Researcher: The target is a fibronectin type-III domain-containing protein from Actinomycetota, possibly just one domain of it.

Target sequence: MLVPPTKPTVALTKSRATISWQFPVGATTPSAFVIERKSGNAWVTVGEVAADKRTFATTVRALGGSAGKSVTVRVVATLGDQRAESPSTTARVPRR

Starting antibody Fv: VH: DVQLKQSGPGLVQPSQSLSITCTVSGFSLSTSDVHWVRQSPGKGLEWLGVINYLGIAQYNAAFISRLTISKDNSKSQVFFKMNSLQANDTGIYYCGRQVLYNSIAYWGQGTSVTVSS VL: DIQMTQTTSSLSASLGDRVTISCRASQDVKKYLNWYQQKPDGTVKLLIYYANNLQSGVPSRFSGSGSGTDYSLTISNLEQEDIATYFCQQYHLDPETFGGGTKLEIK

A model of the two together, with the target as the first chain:
């Protein structure tokens, strides 16, 4: 059974974002990790990385963020039709 | 044998800064995330933040303006610094090692902090 | 913020009893919930992770259950060493939050 990634850590500058997570050793290997951001009540895909990756670099704008506002993200392990969603992380974008 | 040993002052004057060092053994800071949690009579347990295995910190928004978490992997130490303490910051401050599922399986002994009025 | 409520703040039971401690979330936490034991000396230990998984080294008389907003910790066959305060913790949405605790005493 596919297990979720850990709650991601989000490092933000005014313009850049790095999202990092872990995945249990010995658990069923996913085919990919999908990075999603919250938009209203929905989740929008920001990117996808191979199963051996534990970080994803993007921009504050790609996460729907701007100075002084918060962004909410999660990481999803996928395998065929299975999805296992991490808990979400909310981080505040730095002001100037 | 996993251990987290905490040091730091027990008595702090209002408006001063709190510094706590969490020294770990039995695991590597380069592969493990460390959380900070405090316990106070009025608020119970509060999550303060985490520093991940890459050295990236994430903070509870209520504390982000005055809290810094950092580490030195080579010394096996995690550093907690919180500025501008007031009486309601009195409590016991813990560091803890995360394992699977954001669970804090190993806790330090706690640092009792009293902010005198 | 997600509020975690443990409505029973203290509980007395007899050795050998089965005890259930409840934890209610103000919104769905999707089983992203852990249980902790804090002994009177302040020592804290993880019991249950992801709602119903027993942590290594924890006695099998401890079990977790629940989904959505309602979660429970059950201690079967209560022992003297189980005198402690028990806390739930959600990590579904930031900030992570804890229940107010349930203090268990043996009569």
């Amino acid at each position: 059974m596919l297990v979720p990634p850990t709650k991601p850590t989000v490092a933000l500058t005014k313009s850049r974002a790095t999202i990092s997570w872990q995945f249990p050793v010995g658990a069923t290997t996913p085919s990919a990790f999908v990075i999603e951001r919250k938009s209203g009540n929905a989740w929008v895909t920001v990117g996808e990385v191979a199963a051996d990756k534990r970080t994803f670099a993007t921009t504050v704008r790609a996460l729907g963020g701007s100075a002084g506002k918060s962004v909410t993200v999660r990481v999803v392990a996928t395998l065929g039709d299975q999805r296992a969603e991490s808990p979400s992380t909310t981080a505040r974008v730095p002001r100037r | 044998d996993v251990q987290l040993k905490q040091s730091g002052p027990g008595l702090v004057q209002p408006s001063q800064s709190l510094s706590i060092t969490c020294t770990v053994s039995g695991f590597s800071l380069s592969t493990s995330d460390v959380h900070w949690v405090r316990q106070s009579p009025g608020k119970g347990l509060e999550w303060l933040g985490v520093i991940n295995y890459l050295g990236i910190a994430q903070y509870n928004a209520a504390f982000i303006s005055r809290l810094t978490i950092s580490k030195d992997n080579s010394k096996s130490q995690v550093f907690f610094k919180m500025n501008s303490l007031q009486a309601n910051d009195t409590g016991i401050y813990y560091c803890g090692r995360q394992v699977l599922y954001n669970s804090i399986a190993y806790w330090g002994q706690g640092t009792s902090v009293t902010v005198s009025s | 913020d997600i509020q975690m409520t443990q409505t029973t703040s203290s509980l007395s039971a007899s050795l050998g009893d089965r005890v259930t401690i409840s934890c209610r979330a103000s919104q769905d936490v999707k089983k992203y919930l852990n249980w902790y034991q804090q002994k009177p000396d302040g020592t804290v230990k993880l019991l249950i992770y992801y709602a119903n998984n027993l942590q290594s080294g924890v006695p099998s008389r401890f079990s977790g259950s629940g989904s959505g907003t309602d979660y429970s910790l059950t201690i079967s066959n209560l022992e003297q060493e189980d005198i402690a305060t028990y806390f739930c913790q959600q990590y579904h949405l930031d900030p992570e939050t804890f229940g107010g605790g349930t203090k268990l005493e043996i009569k």

How does this design sit?

Modeller: All structures and binding effects here come from computation, not measurement. Numbering is sequential along each chain; H: and L: mark the binder's heavy and light chains, and unprefixed residues are the target's.

CDR-H2 lies against the strands bearing Thr9 and Ser20, while CDR-H3 meets Pro4, Lys7 and Pro24. The light chain covers Glu85 to Thr90, and L:Asp94 and L:Glu96 form salt bridges with Lys7.

Researcher: The first trial is H:Q58T/L:H92S. H:Gln58 hydrogen-bonds to the Val10 and Thr90 backbones, and L:His92 uses its backbone to bond with Ser88.

Modeller: It ranks worse than the start, and no reliable pose emerges. Threonine may be too short for glutamine's bonds, but the mutations cannot be separated.

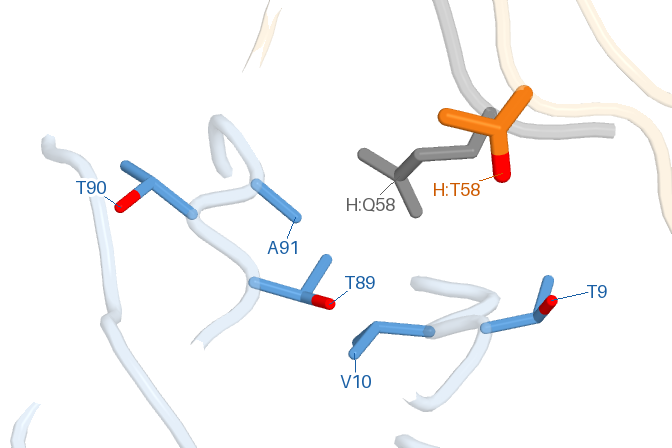
H:Q58T near Val10 and Thr90, with the old side chain gray, the new one orange and target residues blue. Only one of the repeated predictions is pictured each time, with dashes for its possible hydrogen bonds; the text follows the consensus of the predictions, so the two can differ.

Researcher: What about L:K30Y/L:Y91H? L:Lys30 has no steady partner, and L:Tyr91 rests on Pro87.

Modeller: Predicted affinity is far lower, and the pose is uncertain. Aromatic rings pack well against proline, so the smaller, more polar histidine may be a poor substitute.

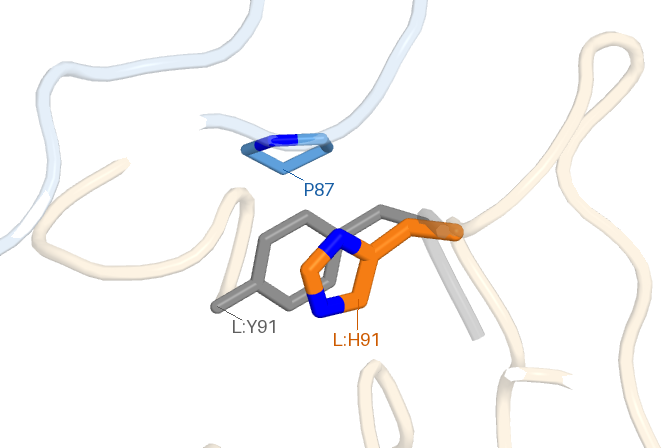
L:Y91H beside Pro87.

Researcher: Next is H:T31Q/H:N52S/L:Y32M. H:Thr31 grazes Gln22; H:Asn52 packs on Thr9 and bonds to Ser20; L:Tyr32 covers Ser86 and Pro87 and bonds to the Glu85 backbone.

Modeller: This ranks better and becomes the best design so far. H:Gln31 has no steady contact, H:Ser52 keeps only Thr9 and L:Met32 only Pro87. Backbone bonds to Trp21 and Lys7 also go. A new salt bridge from L:Lys30 to Glu85 may compensate, but the contacts explain the gain poorly.

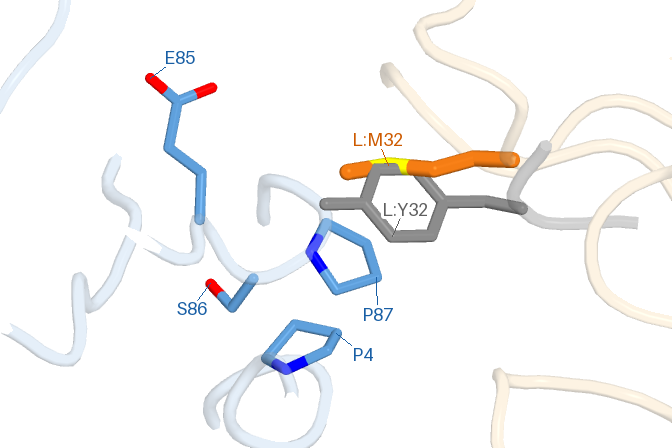
L:Y32M near Glu85, Ser86 and Pro87.

Researcher: And L:Y91S/L:L93S/L:D94K? L:Tyr91 sits on Pro87, L:Leu93 brushes Lys38 and Ser88, and L:Asp94 pairs with Lys7 and bonds to the Thr90 backbone.

Modeller: The predicted effect is strongly negative, with no dependable pose. Lysine would put a positive charge beside Lys7, and serine removes the ring from Pro87; both could hurt.

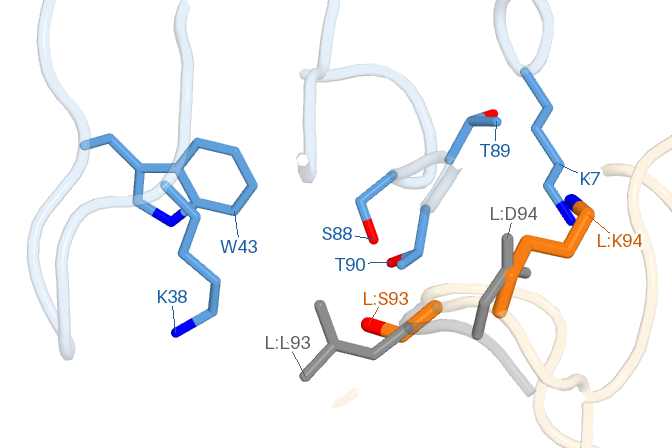
L:D94K and L:L93S laid onto the earlier pose, near Lys7, Ser88 and Thr90.

Researcher: H:Q58L/H:Y101F changes the glutamine now bonding to the Val10 backbone and touching Thr89, and the tyrosine on Pro4.

Modeller: It ranks far worse, and the binder cannot be placed with confidence. Leucine's side chain cannot hydrogen-bond, a plausible cause, though H:Tyr101 loses its hydroxyl too.

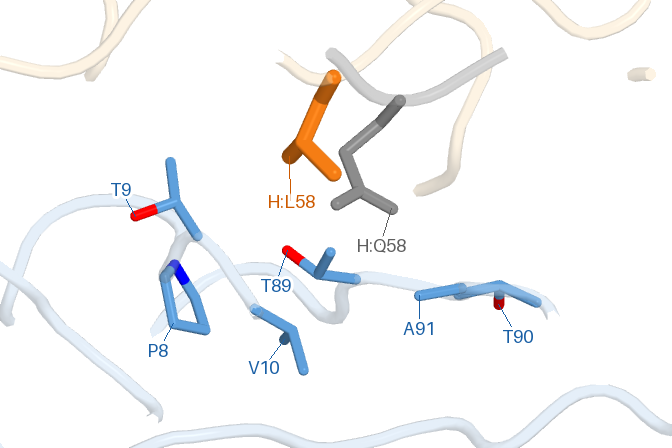
H:Q58L near Val10 and Thr89.

Researcher: How does H:Y53W/L:L93D fare? H:Tyr53 packs against Gln22, while L:Leu93 only skims Lys38 and Ser88.

Modeller: Predicted affinity is about unchanged, so neither is kept. L:Asp93 bonds to Ser88, but H:Trp53 hardly reaches Gln22. The gain and loss may cancel.

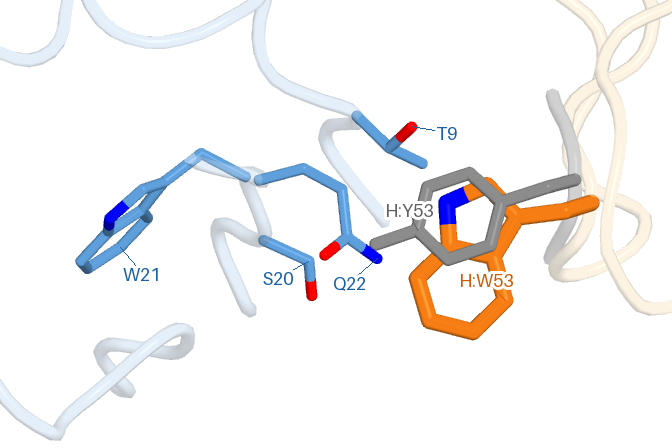
H:Y53W near Trp21 and Gln22.

Researcher: L:L93I/L:D94P replaces that same leucine and the aspartate holding Lys7 and Thr90.

Modeller: The modelled interaction gets much weaker, with no trustworthy pose. Proline has neither the charge nor a backbone NH, and may also distort the loop.

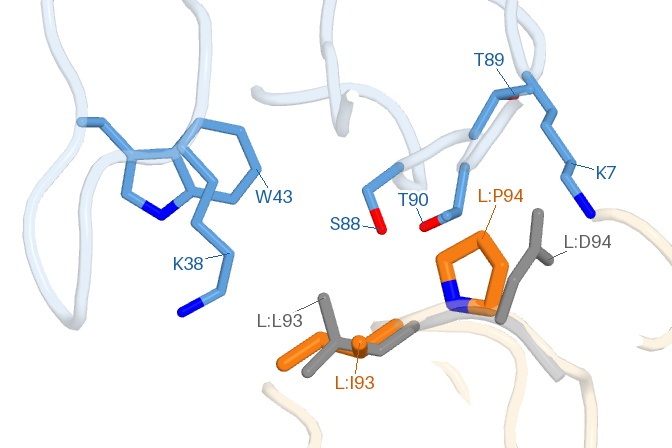
L:D94P and L:L93I laid onto the earlier pose, near Lys7, Ser88 and Thr90.

Researcher: Now H:D33N/H:Q58N. H:Asp33 has no stable contact; H:Gln58 meets the Val10 backbone and Thr89.

Modeller: The modelled interface improves greatly, making this the best design so far. H:Asn58 keeps the Val10 bond and packs on Thr9, while H:Asn33 grazes Gln22. H:Gln31 bonds to Gln22, H:Tyr53 regains the Trp21 backbone and H:Ile56 adds Val10, though L:His92 loses a bond to Ser88. The shorter amide, the removal of a charge, or both may let the heavy chain settle closer.

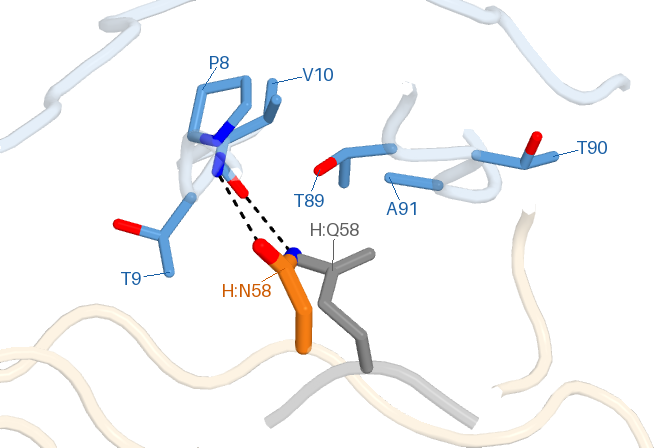
H:Q58N near Thr9 and Val10.

Researcher: What of L:L93M/L:D94E? L:Leu93 brushes Ser88, and L:Asp94 still holds Lys7 and the Thr90 backbone.

Modeller: Predicted affinity is lower. L:Met93 remains peripheral. L:Glu94 keeps the salt bridge and packs on Lys7 and Thr89, but loses the Thr90 bond, suggesting that length matters as well as charge.

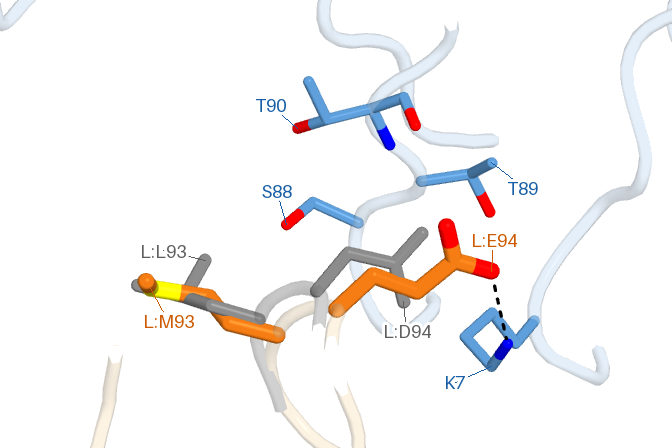
L:D94E and L:L93M near Lys7, Ser88 and Thr90.

Researcher: L:L93H/L:E96W alters the leucine near Ser88 and the glutamate paired with Lys7.

Modeller: That ranks far worse. The pose shifts, L:His93 just reaches Asp81, L:Trp96 finds no steady partner and H:Asn102 stops packing on Lys7. Swapping an acid for a bulky ring probably disrupts the site around that lysine.

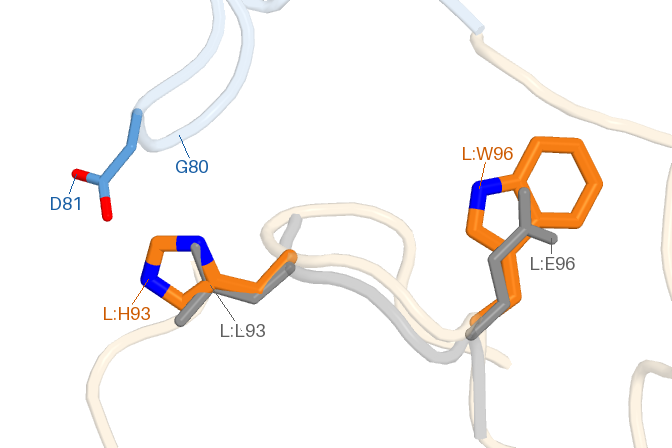
L:L93H and L:E96W, with the old binder laid onto the new pose and Gly80 and Asp81 drawn.

Researcher: And H:Y101F/L:Y91S/L:L93M? The tyrosines lie on Pro4 and Pro87 respectively, and the leucine skims Ser88.

Modeller: The modelled interface deteriorates. H:Phe101 still packs on Pro4 and L:Met93 still skims Ser88, but L:Ser91 scarcely touches Pro87. That missing ring is the likeliest cost.

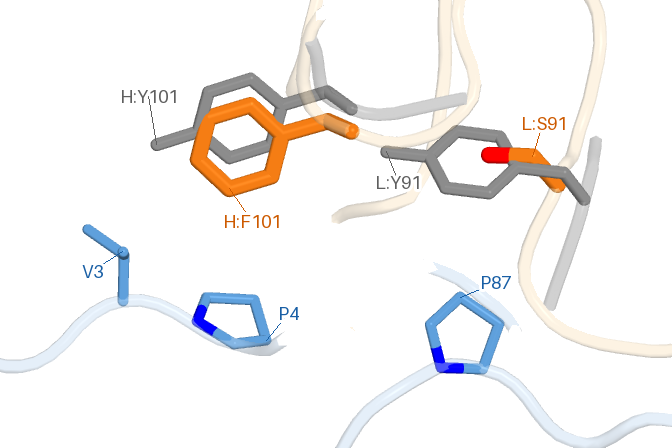
H:Y101F and L:Y91S near Pro4 and Pro87.

Researcher: Next comes H:L100M/L:M32Y. H:Leu100 contacts Pro24, and L:Met32 contacts Pro87.

Modeller: The predicted effect is positive, and this is now the best design so far. H:Met100 spans Thr6 and Pro24, while the restored L:Tyr32 again covers Ser86 and Pro87 and bonds to the Glu85 backbone. Methionine's reach and tyrosine's ring and hydroxyl could each contribute.

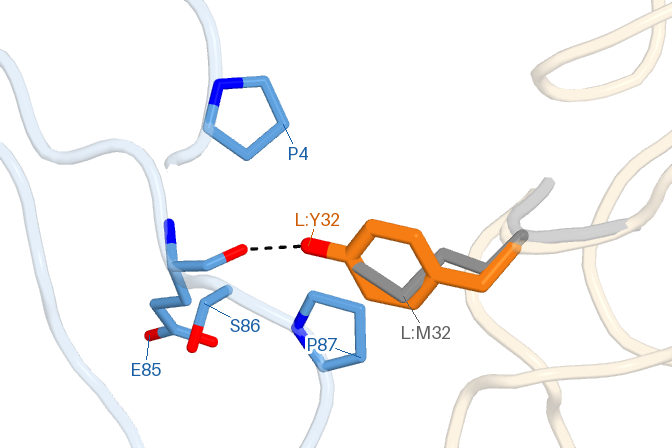
L:M32Y near Glu85, Ser86 and Pro87.

Researcher: What happens with H:N33H/L:K30N? H:Asn33 lightly touches Thr9 and Gln22; L:Lys30 pairs with Glu85 but sits near the like-charged Arg74.

Modeller: It ranks worse. H:His33 packs on Gln22, but H:Tyr53 loses its Trp21 bond and H:Tyr101 leaves Pro4. L:Asn30 has no steady contact. These losses, including the salt bridge, seem to outweigh any relief from Arg74.

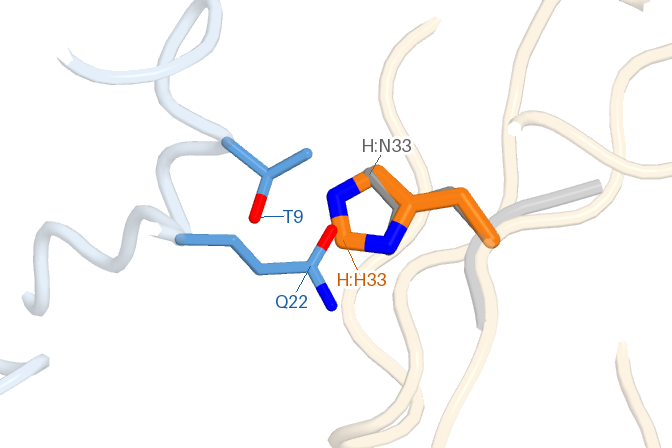
H:N33H near Thr9 and Gln22.

Researcher: In H:Q31S/L:V29I, the glutamine bonds to Gln22 through its own backbone, and the valine has no lasting target contact.

Modeller: The predicted effect is neutral, so neither is adopted. H:Ser31 makes the same bond, which needs no particular side chain, and L:Ile29 also stays out of contact.

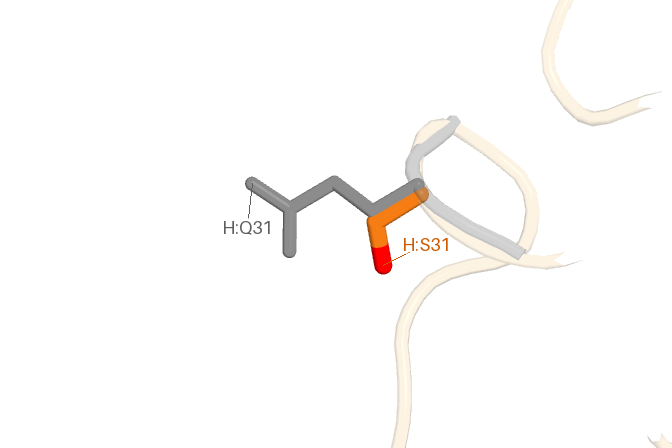
H:Q31S, with no target residue close enough to be drawn.

Researcher: How about H:I56A/L:Y50R/L:H92S? H:Ile56 covers Thr9, Val10 and Ala11, L:Tyr50 grazes Pro4, and L:His92 bonds backbone to backbone with Ser88.

Modeller: It ranks about the same and is not carried forward. H:Ala56 retains only Ala11, L:Arg50 packs on Pro4 as H:Tyr101 moves to Pro24, and L:Ser92 preserves the backbone bond. New packing may offset what alanine gives up.

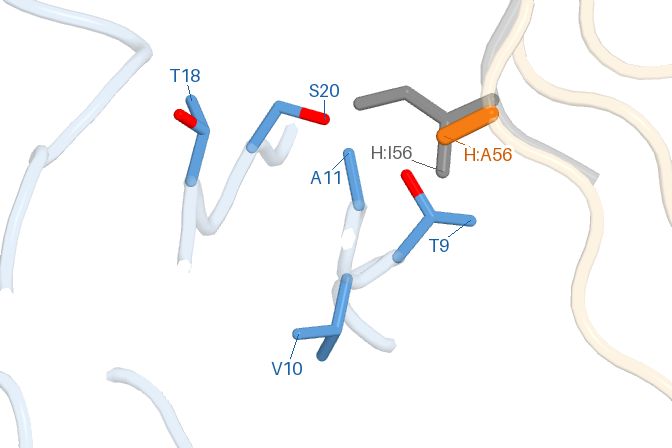
H:I56A near Thr9, Val10 and Ala11.

Researcher: H:N102I/L:Y91D replaces the asparagine that packs on Lys7 and bonds to its backbone, plus the tyrosine on Pro87.

Modeller: The modelled interaction gets weaker. H:Ile102 has no steady contact, L:Asp91 only brushes Lys7 and Pro87, and the Glu85 salt bridge goes. Losing either the amide or the ring could explain it.

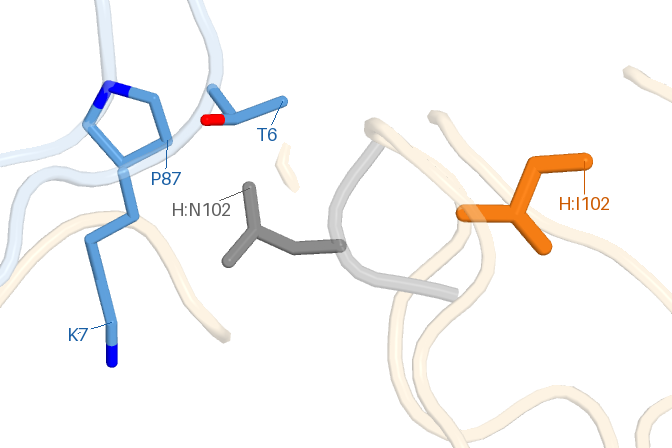
H:N102I near Thr6 and Lys7.

Researcher: And H:V34I/H:N58Q/H:M100V? H:Val34 makes no regular contact, H:Asn58 engages Thr9 and Val10, and H:Met100 lies on Thr6 and Pro24.

Modeller: Predicted affinity is much lower. H:Gln58 keeps the Val10 bond without the Thr9 packing, while H:Val100 and H:Ile34 have no steady partners. Valine is probably too short at 100, and glutamine may fit less snugly at 58.

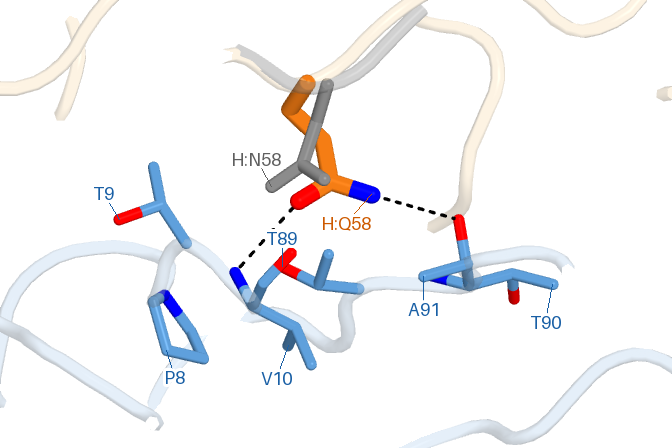
H:N58Q near Thr9 and Val10.

Researcher: What about H:Y53N/H:L54Y/H:I56L? H:Tyr53 holds Gln22 and the Trp21 backbone, H:Leu54 skims Ser20 and Thr55, and H:Ile56 covers Thr9 to Ala11.

Modeller: The modelled interface deteriorates sharply. H:Tyr54 packs on Ser20 and Thr55, and H:Leu56 trades Val10 for Thr18, but H:Asn53 loses the Trp21 bond and hardly meets Gln22. The Glu85 salt bridge disappears too. The added packing apparently cannot make up for these losses.

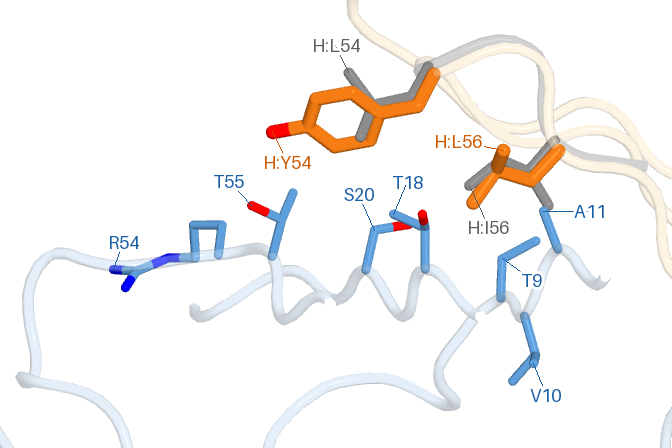
H:I56L and H:L54Y near Val10, Thr18, Ser20 and Thr55.

Researcher: Which design is best overall?

Modeller: The one from trial 12, which ranks far better than the start and has a confidently predicted interface. It carries H:T31Q/H:D33N/H:N52S/H:Q58N/H:L100M, with the light chain back at its starting sequence.

Final design: VH: DVQLKQSGPGLVQPSQSLSITCTVSGFSLSQSNVHWVRQSPGKGLEWLGVISYLGIANYNAAFISRLTISKDNSKSQVFFKMNSLQANDTGIYYCGRQVMYNSIAYWGQGTSVTVSS VL: DIQMTQTTSSLSASLGDRVTISCRASQDVKKYLNWYQQKPDGTVKLLIYYANNLQSGVPSRFSGSGSGTDYSLTISNLEQEDIATYFCQQYHLDPETFGGGTKLEIK

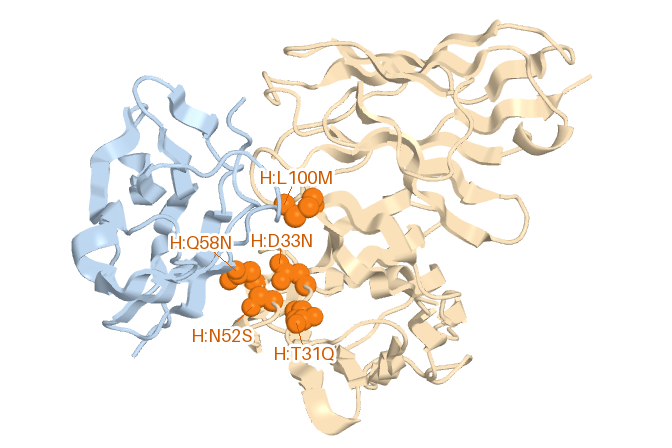
The final complex, with the target pale blue, the binder pale orange and side chains that differ from the start as orange spheres.

Researcher: So what does this target want from a binder?

Modeller: Every trial combines mutations, so individual roles are inferred. The predictions favor acids around Lys7: L:Glu96 and the short L:Asp94, which also bonds to Thr90, with the H:Asn102 amide on the lysine's backbone. They favor rings on the prolines, L:Tyr32 and L:Tyr91 at Pro87 and H:Tyr101 at Pro4, and the long, flexible H:Met100 across Thr6 and Pro24.

Along Thr9 and Val10, the preference is for the short amide of H:Asn58, accompanied by a neutral H:Asn33. H:Tyr53 supplies packing at Gln22 and a bond to Trp21, and L:Lys30 complements Glu85. H:31 and L:92 bond through their backbones and seem more tolerant.

The predictions argue against removing or reversing the charges facing Lys7, lengthening L:Asp94, shrinking L:Tyr91 or H:Met100, and giving up backbone hydrogen bonds for extra packing.